Side-chain changes in a minibinder against an Actinomycetes cysteine hydrolase

The starting design was a 66-residue minibinder with two helices, modelled against a cysteine hydrolase from Actinomycetes. It lay against a surface of loops and helices on the target and made most of its contacts through its first helix.

Target sequence: MPGTALLEIDFQGWIVALVDDPAVVTRAERVRVAQRARGAHLFCLRYLDADGGERGDPRSAEARFIPALAPPADALVLSKSGRDAFDDPDLETNLRIRGVAHVVLTGLLTDHGVLHAARSAHRLGFEVTVIADACRSDTAANHDAGLRALTSLGAHVR

Starting binder: MSEEARRIGRKQIAQARFHASAFLKESERVVDSGNVPTGEDIDEVEFAFNKLRNAVDEFLKNLRAQ

A model of the two together, with the target as the first chain:
Amino acid sequence: MPGTALLEIDFQGWIVALVDDPAVVTRAERVRVAQRARGAHLFCLRYLDADGGERGDPRSAEARFIPALAPPADALVLSKSGRDAFDDPDLETNLRIRGVAHVVLTGLLTDHGVLHAARSAHRLGFEVTVIADACRSDTAANHDAGLRALTSLGAHVR
Amino acid sequence: MSEEARRIGRKQIAQARFHASAFLKESERVVDSGNVPTGEDIDEVEFAFNKLRNAVDEFLKNLRAQ
């Protein structure tokens, strides 16, 4: 699908360990396969703690992408030290130069990194779709609140 | 305490740590901006605090159940 990017938010070891439904990884993998088959550009986003340590080192078991969602060679990998992936202007720039008008989001946590990225993408004029089953939070309550906030901002929650 | 209770407790501590960090980062953003806080700024700090409070409550419930 020309003009579409899949943004995978923070599928890293220590973050996956926080969630209430680790099967989210399998569902995100299925979404990746489907979106890539449709020609979407793949962006793999990760949080790296600015204070360093294992969560600041992309090679550590804590901060490494989980193996099932390791970035393929043609993915763009971007790192961030905050909650909003769009705080780094390189994300918007790389989306624009690829002609992206539609952003599809999967990731962790629904009510934190996913929500804030969706809000910024919407404000920047992208059409935003969030694949609800390929997102999770640390609790079902936080996940459900995240989905309501996503719907309220005008994202298409599927 | 049982091995299962220890496993649950460790996860709850990790969840509380995440929410504590989020609350502190959000609070620092508002204070360090130098601007008069907006209603939205205050709401974001409150949301982060409520998530931290809920995580601590669940941890304490687990400890009390031992």

On that first helix, K11, Q15 and F18 faced a stretch of the target that included W14, L18 and L109. The binder's H19 hydrogen-bonded to the target's D138, K25 did the same with the target's Y47, and E26 formed a salt bridge with the target's R83. From the second helix, K51 paired with the target's D111.

All structures and binding changes described here came from computation, and none was checked by experiment. Each variant was built on the best design so far, called the template, and compared with it. Substitutions always refer to the binder.

The first variant was F18S, at a phenylalanine that packed against the target's W14, L18, L109 and H112. It was predicted to weaken binding greatly, and no reliable bound arrangement emerged. Serine is small and polar, so it probably left bare the largely hydrophobic patch that the ring had covered.

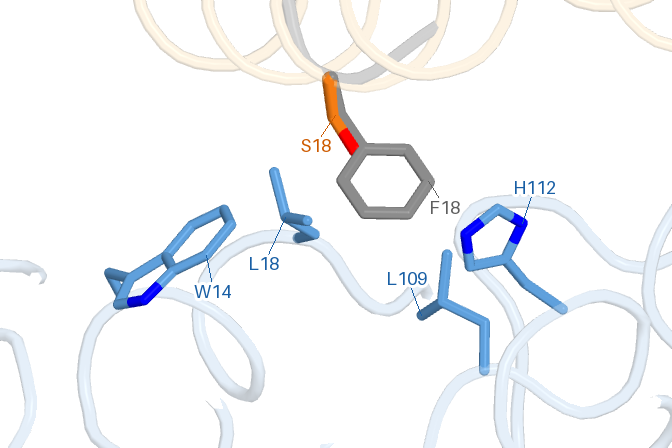
F18S laid onto the template's pose near target W14, L18, L109 and H112, with the old side chain gray, the new one orange and target residues blue. In every panel, a dashed line is a polar contact in that particular model; the text goes by what most predictions agree on, which may be fewer bonds.

F18I changed the same ring and came with E26D, at the glutamate paired with the target's R83. This variant ranked far lower. D26 kept the salt bridge, while I18 reached the target's W14, L109 and H112 but not L18. The binder's K11 and Q15 also lost their hydrogen bonds to the target backbone, despite new contacts with D138 and N142. A branched aliphatic side chain may fill this patch less well than a flat ring, though the pair left the cause uncertain.

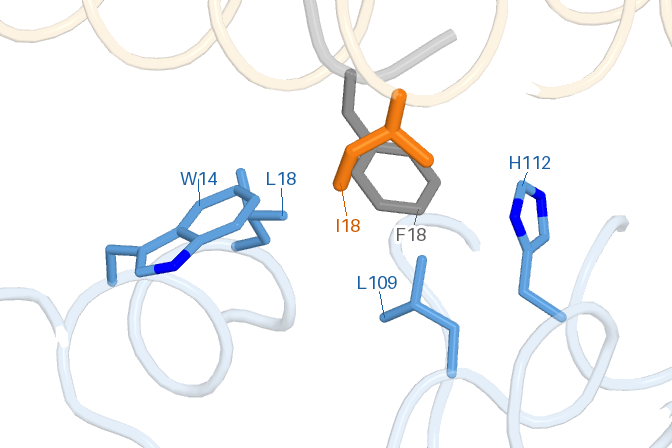
F18I beside target W14, L18, L109 and H112.

H19R replaced the histidine that hydrogen-bonded to the target's D138. It was predicted to strengthen binding and became the template. The arginine formed salt bridges with the target's D111 and D138 and a hydrogen bond with S137. Its reach and positive charge probably suited this acidic spot better than a shorter, mostly neutral histidine.

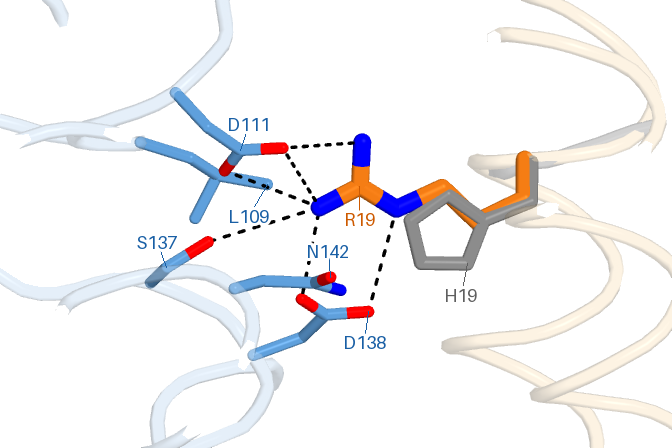
H19R with target D111, S137 and D138.

K11Q was combined with A14I. The lysine had rested on the target's L18 and hydrogen-bonded to the backbone of V19, while the alanine only grazed L18. The pair ranked far below the template. Q11 bonded instead to the backbone of the target's A17 and L18, and I14 still made only glancing contact. Lost lysine packing or extra bulk at position 14 could have mattered, but the contacts did not explain so large a drop.

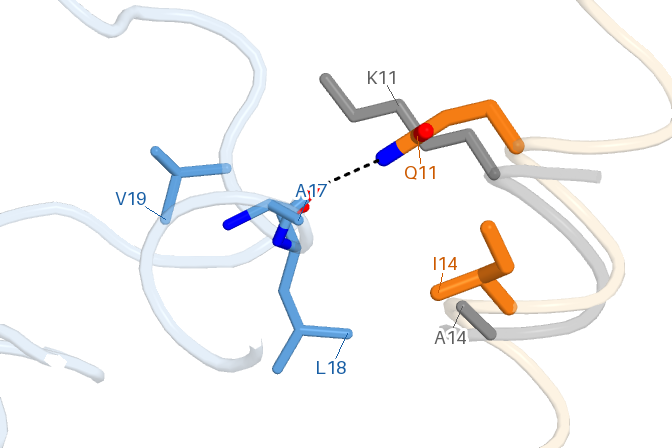
K11Q and A14I near target A17, L18 and V19.

The next variant carried R19N and R29Q. R19 had engaged the target's D111, S137 and D138, and R29 sat near the like charge of the target's R83. Predicted binding weakened sharply, and the binder had no dependable placement. A short, neutral asparagine cannot form salt bridges, which likely outweighed any relief from removing the charge at position 29.

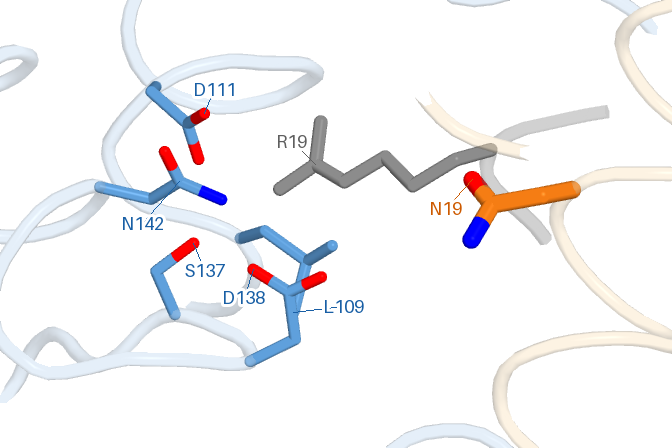
R19N near target D111, S137 and D138.

K11N and R19V together changed the lysine on the target's L18 and V19 and the arginine at its aspartates. This variant ranked much lower, again without a trustworthy pose. Valine offers acidic groups neither charge nor hydrogen bonds, a plausible cause, although the shorter side chain at position 11 may have contributed.

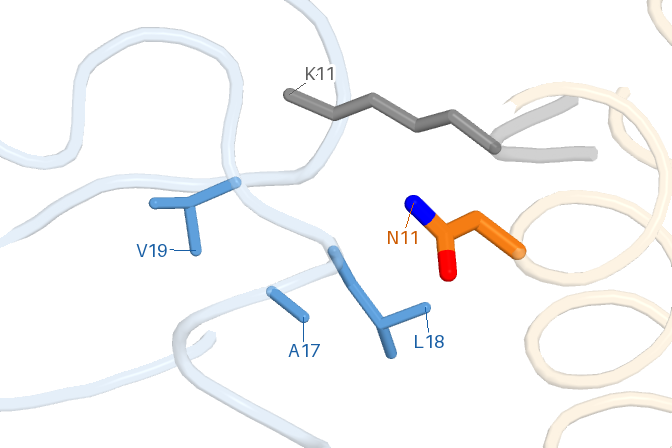
K11N near target A17, L18 and V19.

K11R changed that lysine again, this time alongside E26Q at the salt bridge to the target's R83. The ranking was essentially unchanged, and the template was kept. R11 exchanged the lysine's contacts for a salt bridge with the target's D20, and Q26 held R83 through a hydrogen bond. Both positions seemed to accept a similar polar side chain, unless a gain at one masked a loss at the other.

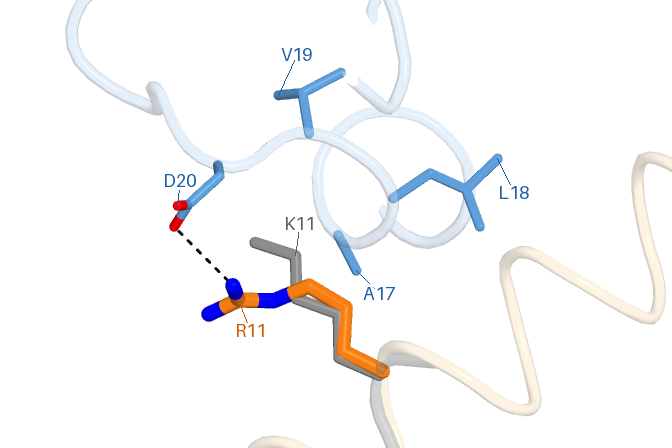
K11R with target L18, V19 and D20.

R17V replaced an arginine lying near the target's R55, and R19Y replaced the one paired with the target's D111 and D138. The combination was predicted to weaken binding severely and gave no convincing complex. Tyrosine can donate a hydrogen bond but has no positive charge, so position 19 was again the likelier source of the loss.

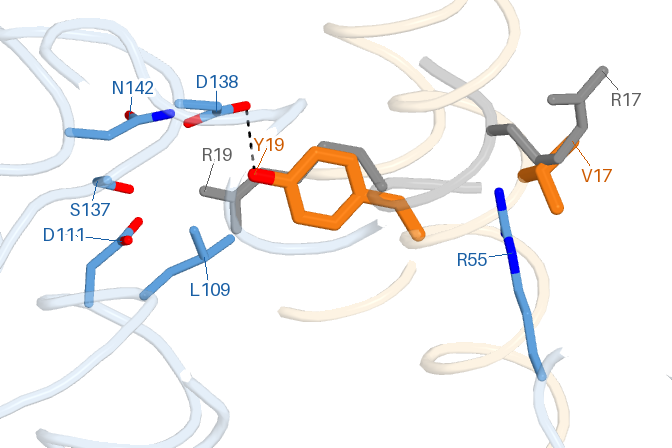
R19Y and R17V with target R55, D111 and D138.

Q15Y was then paired with R19N, which removed the same arginine. Q15 had hydrogen-bonded to the backbone of the target's L18 and D138 and packed against D138. The variant fell far below the template and could not be placed with confidence. With the arginine's salt bridges also gone, the effect of a bulky ring at position 15 could not be judged separately.

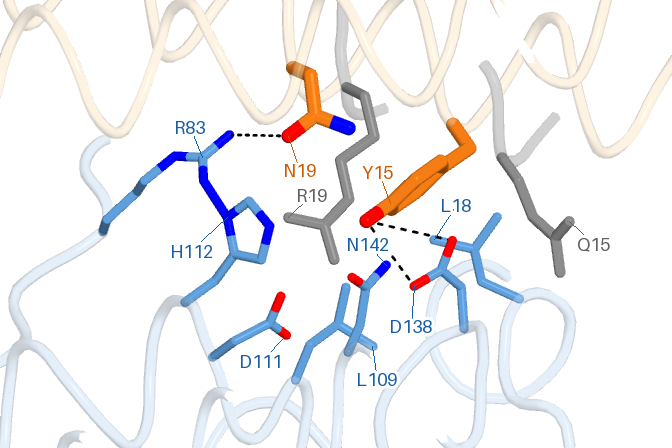
Q15Y and R19N near target L18, D111 and D138.

R17K came with A55V, changing the arginine near the target's R55 and a second-helix alanine with no steady target contact. This variant ranked higher, and both substitutions entered the template. K17 made no lasting contact, while V55 packed against the target's D138. Elsewhere, the binder's Q15 settled onto the target's L18 and K51 gained packing and a backbone hydrogen bond at D111. The binder's K25 lost its bond to Y47, and R29 moved clear of R83. Less repulsion and a better-filled gap were both plausible reasons, and neither substitution could claim the gain alone.

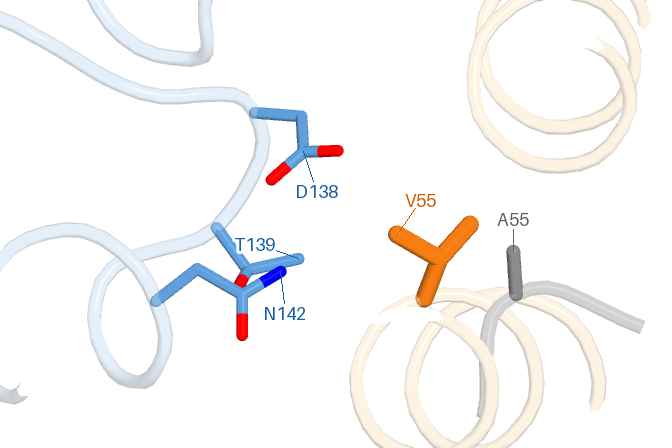
A55V beside target D138, T139 and N142.

V55Y changed the valine that now rested on the target's D138. On its own it was predicted to weaken binding substantially. The tyrosine packed against D138 and even hydrogen-bonded to it, but the binder's K51 lost its new contacts with the target's D111 and its backbone bond to N142. The binder's K25 regained Y47, and R29 returned toward R83. The ring was probably too large for the space and shifted the second helix, at a cost the added hydrogen bonds did not repay.

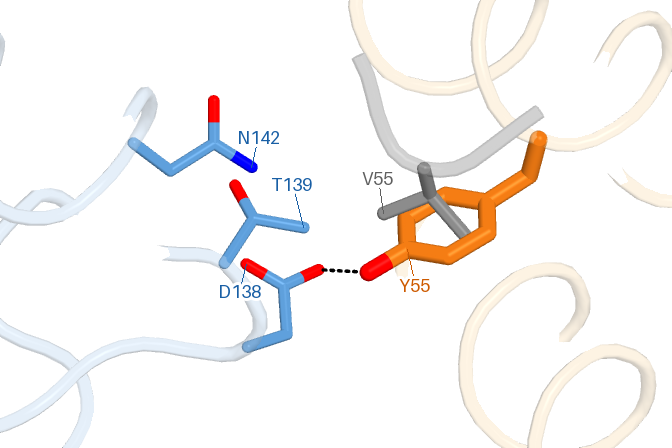
V55Y beside target D138, T139 and N142.

K51A was made together with N62H. K51 had a salt bridge and a hydrogen bond to the target's D111, packed on D111 and N142, and bonded to N142 through its own backbone. N62 had no steady contact. The variant ranked higher and became the template. A51 kept only the backbone bond, and H62 stayed off the target. However, the binder's F47 now packed against D111, and E44 gained a salt bridge with the target's R119, although R29 was again near R83. Trimming the lysine may have let the second helix seat better, but a contribution from N62H could not be excluded.

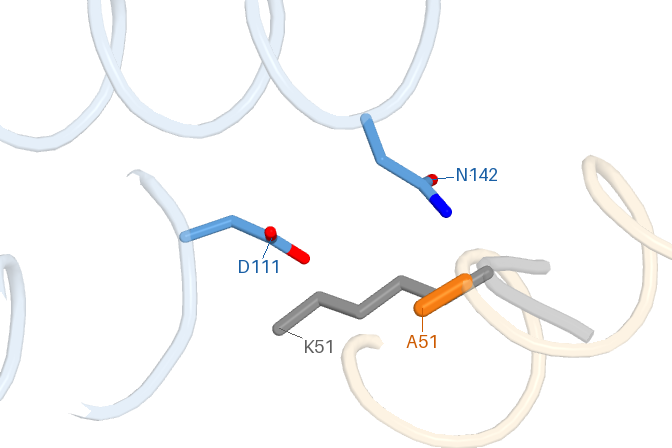
K51A near target D111 and N142.

Q15E and E44V followed. Q15 packed on the target's L18 and D138 and bonded to their backbones, while E44 formed salt bridges with the target's R83 and R119. Binding was predicted to weaken. E15 lost those hydrogen bonds and put a negative charge beside D138, and V44 made no steady contact. The binder's K11 also moved its backbone bond from V19 to L18. Either the new repulsion or the lost salt bridges could have accounted for the decline.

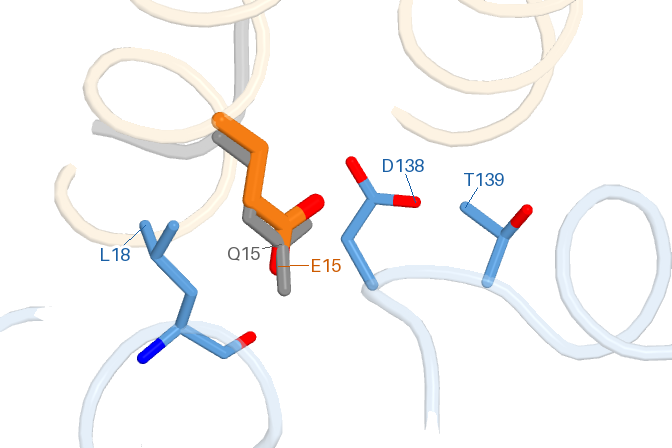
Q15E near target L18, D138 and T139.

E26D was tried with A51T, altering the partner of the target's R83 and the alanine whose backbone bonded to N142. The result ranked about level with the template, which stayed in place. D26 preserved the salt bridge, and T51 kept the backbone bond and added packing on N142. Meanwhile the binder's N54 lost its packing there, and E44 lost the target's R119, so gains and losses may have cancelled. The tolerance of E26D here also pointed to F18I as the likelier problem in the earlier pair.

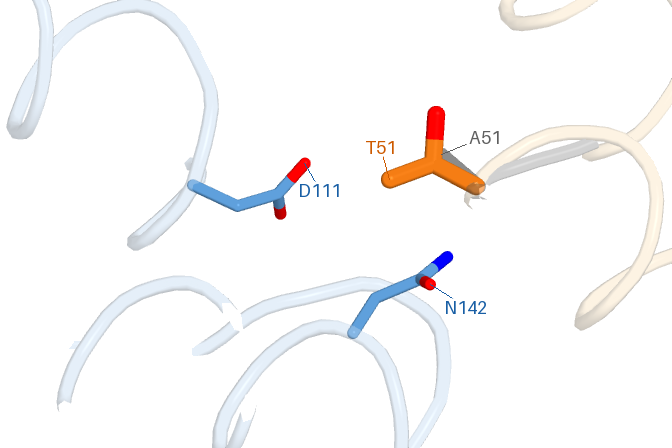
A51T near target D111 and N142.

R19E reversed the charge of the residue that engaged the target's D111, S137 and D138. It ranked far lower, with no credible bound pose. A carboxylate between aspartates would be expected to repel them, and this lone substitution supported the view that position 19 needed a positive charge.

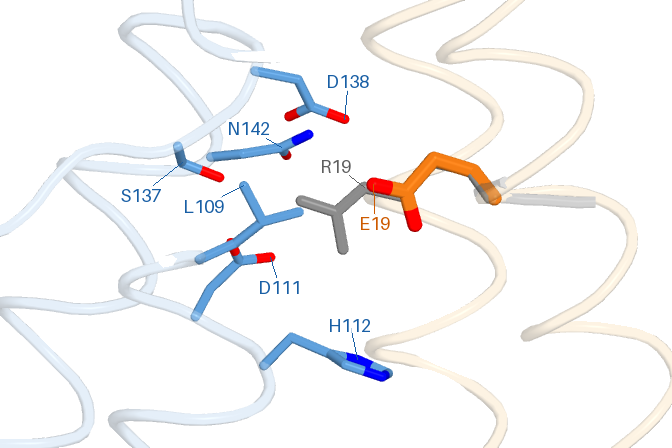
R19E laid onto the template's pose near target D111, S137 and D138.

Q15E was also combined with F18M, changing the glutamine bonded to the backbone of the target's L18 and D138 and the ring on its hydrophobic patch. A large loss of binding was predicted. E15 again sat against the like charge of D138, and M18 only brushed the target's L18, L109 and D138. The binder's K11 shifted its backbone bond as before, and E44 lost the target's R83. Flexible methionine apparently could not replace the ring's packing, though the glutamate probably shared responsibility.

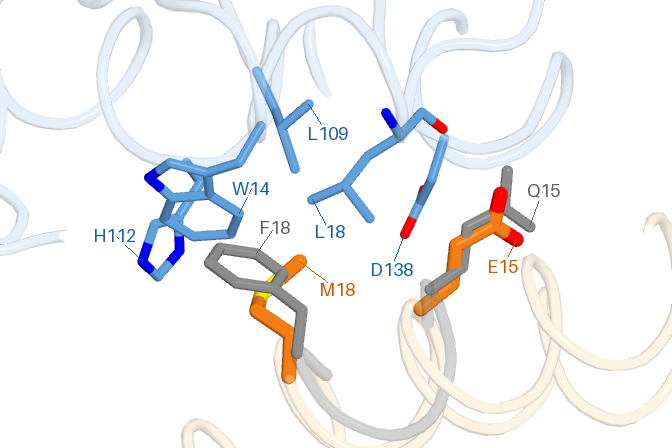
F18M and Q15E with target W14, L18, L109, H112 and D138.

The best design overall carried R17K, H19R, K51A, A55V and N62H. It ranked far above the start, and its interface was predicted with confidence.

Final binder: MSEEARRIGRKQIAQAKFRASAFLKESERVVDSGNVPTGEDIDEVEFAFNALRNVVDEFLKHLRAQ

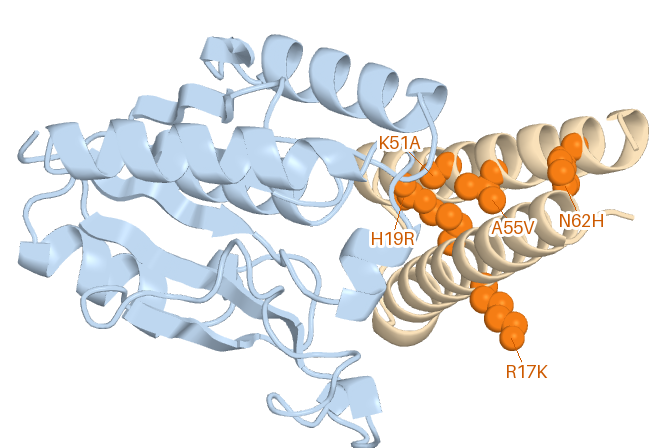
The final complex, with the target pale blue, the binder pale orange and side chains that differ from the start shown as orange spheres.

For this target, the predictions favored an aromatic ring at binder position 18, covering the target's W14, L18, L109 and H112, and an arginine at 19, reaching its D111, S137 and D138. Every variant that replaced F18 or R19 ranked far lower. They also favored keeping a neutral glutamine at 15 to bond with the target backbone, and a long, positive side chain at 11, although those positions were only changed in pairs. Position 26 accepted glutamate, aspartate or glutamine opposite the target's R83.

On the binder's second helix, the favored arrangement had E44 paired with the target's R83 and R119, F47 against its D111, L115 and A145, and N54 against its A141 and N142, with small side chains at 51 and 55. The changes to avoid were a negative charge near the target's D111 and D138, loss of the ring at 18 or the positive charge at 19, and a bulky ring at 55.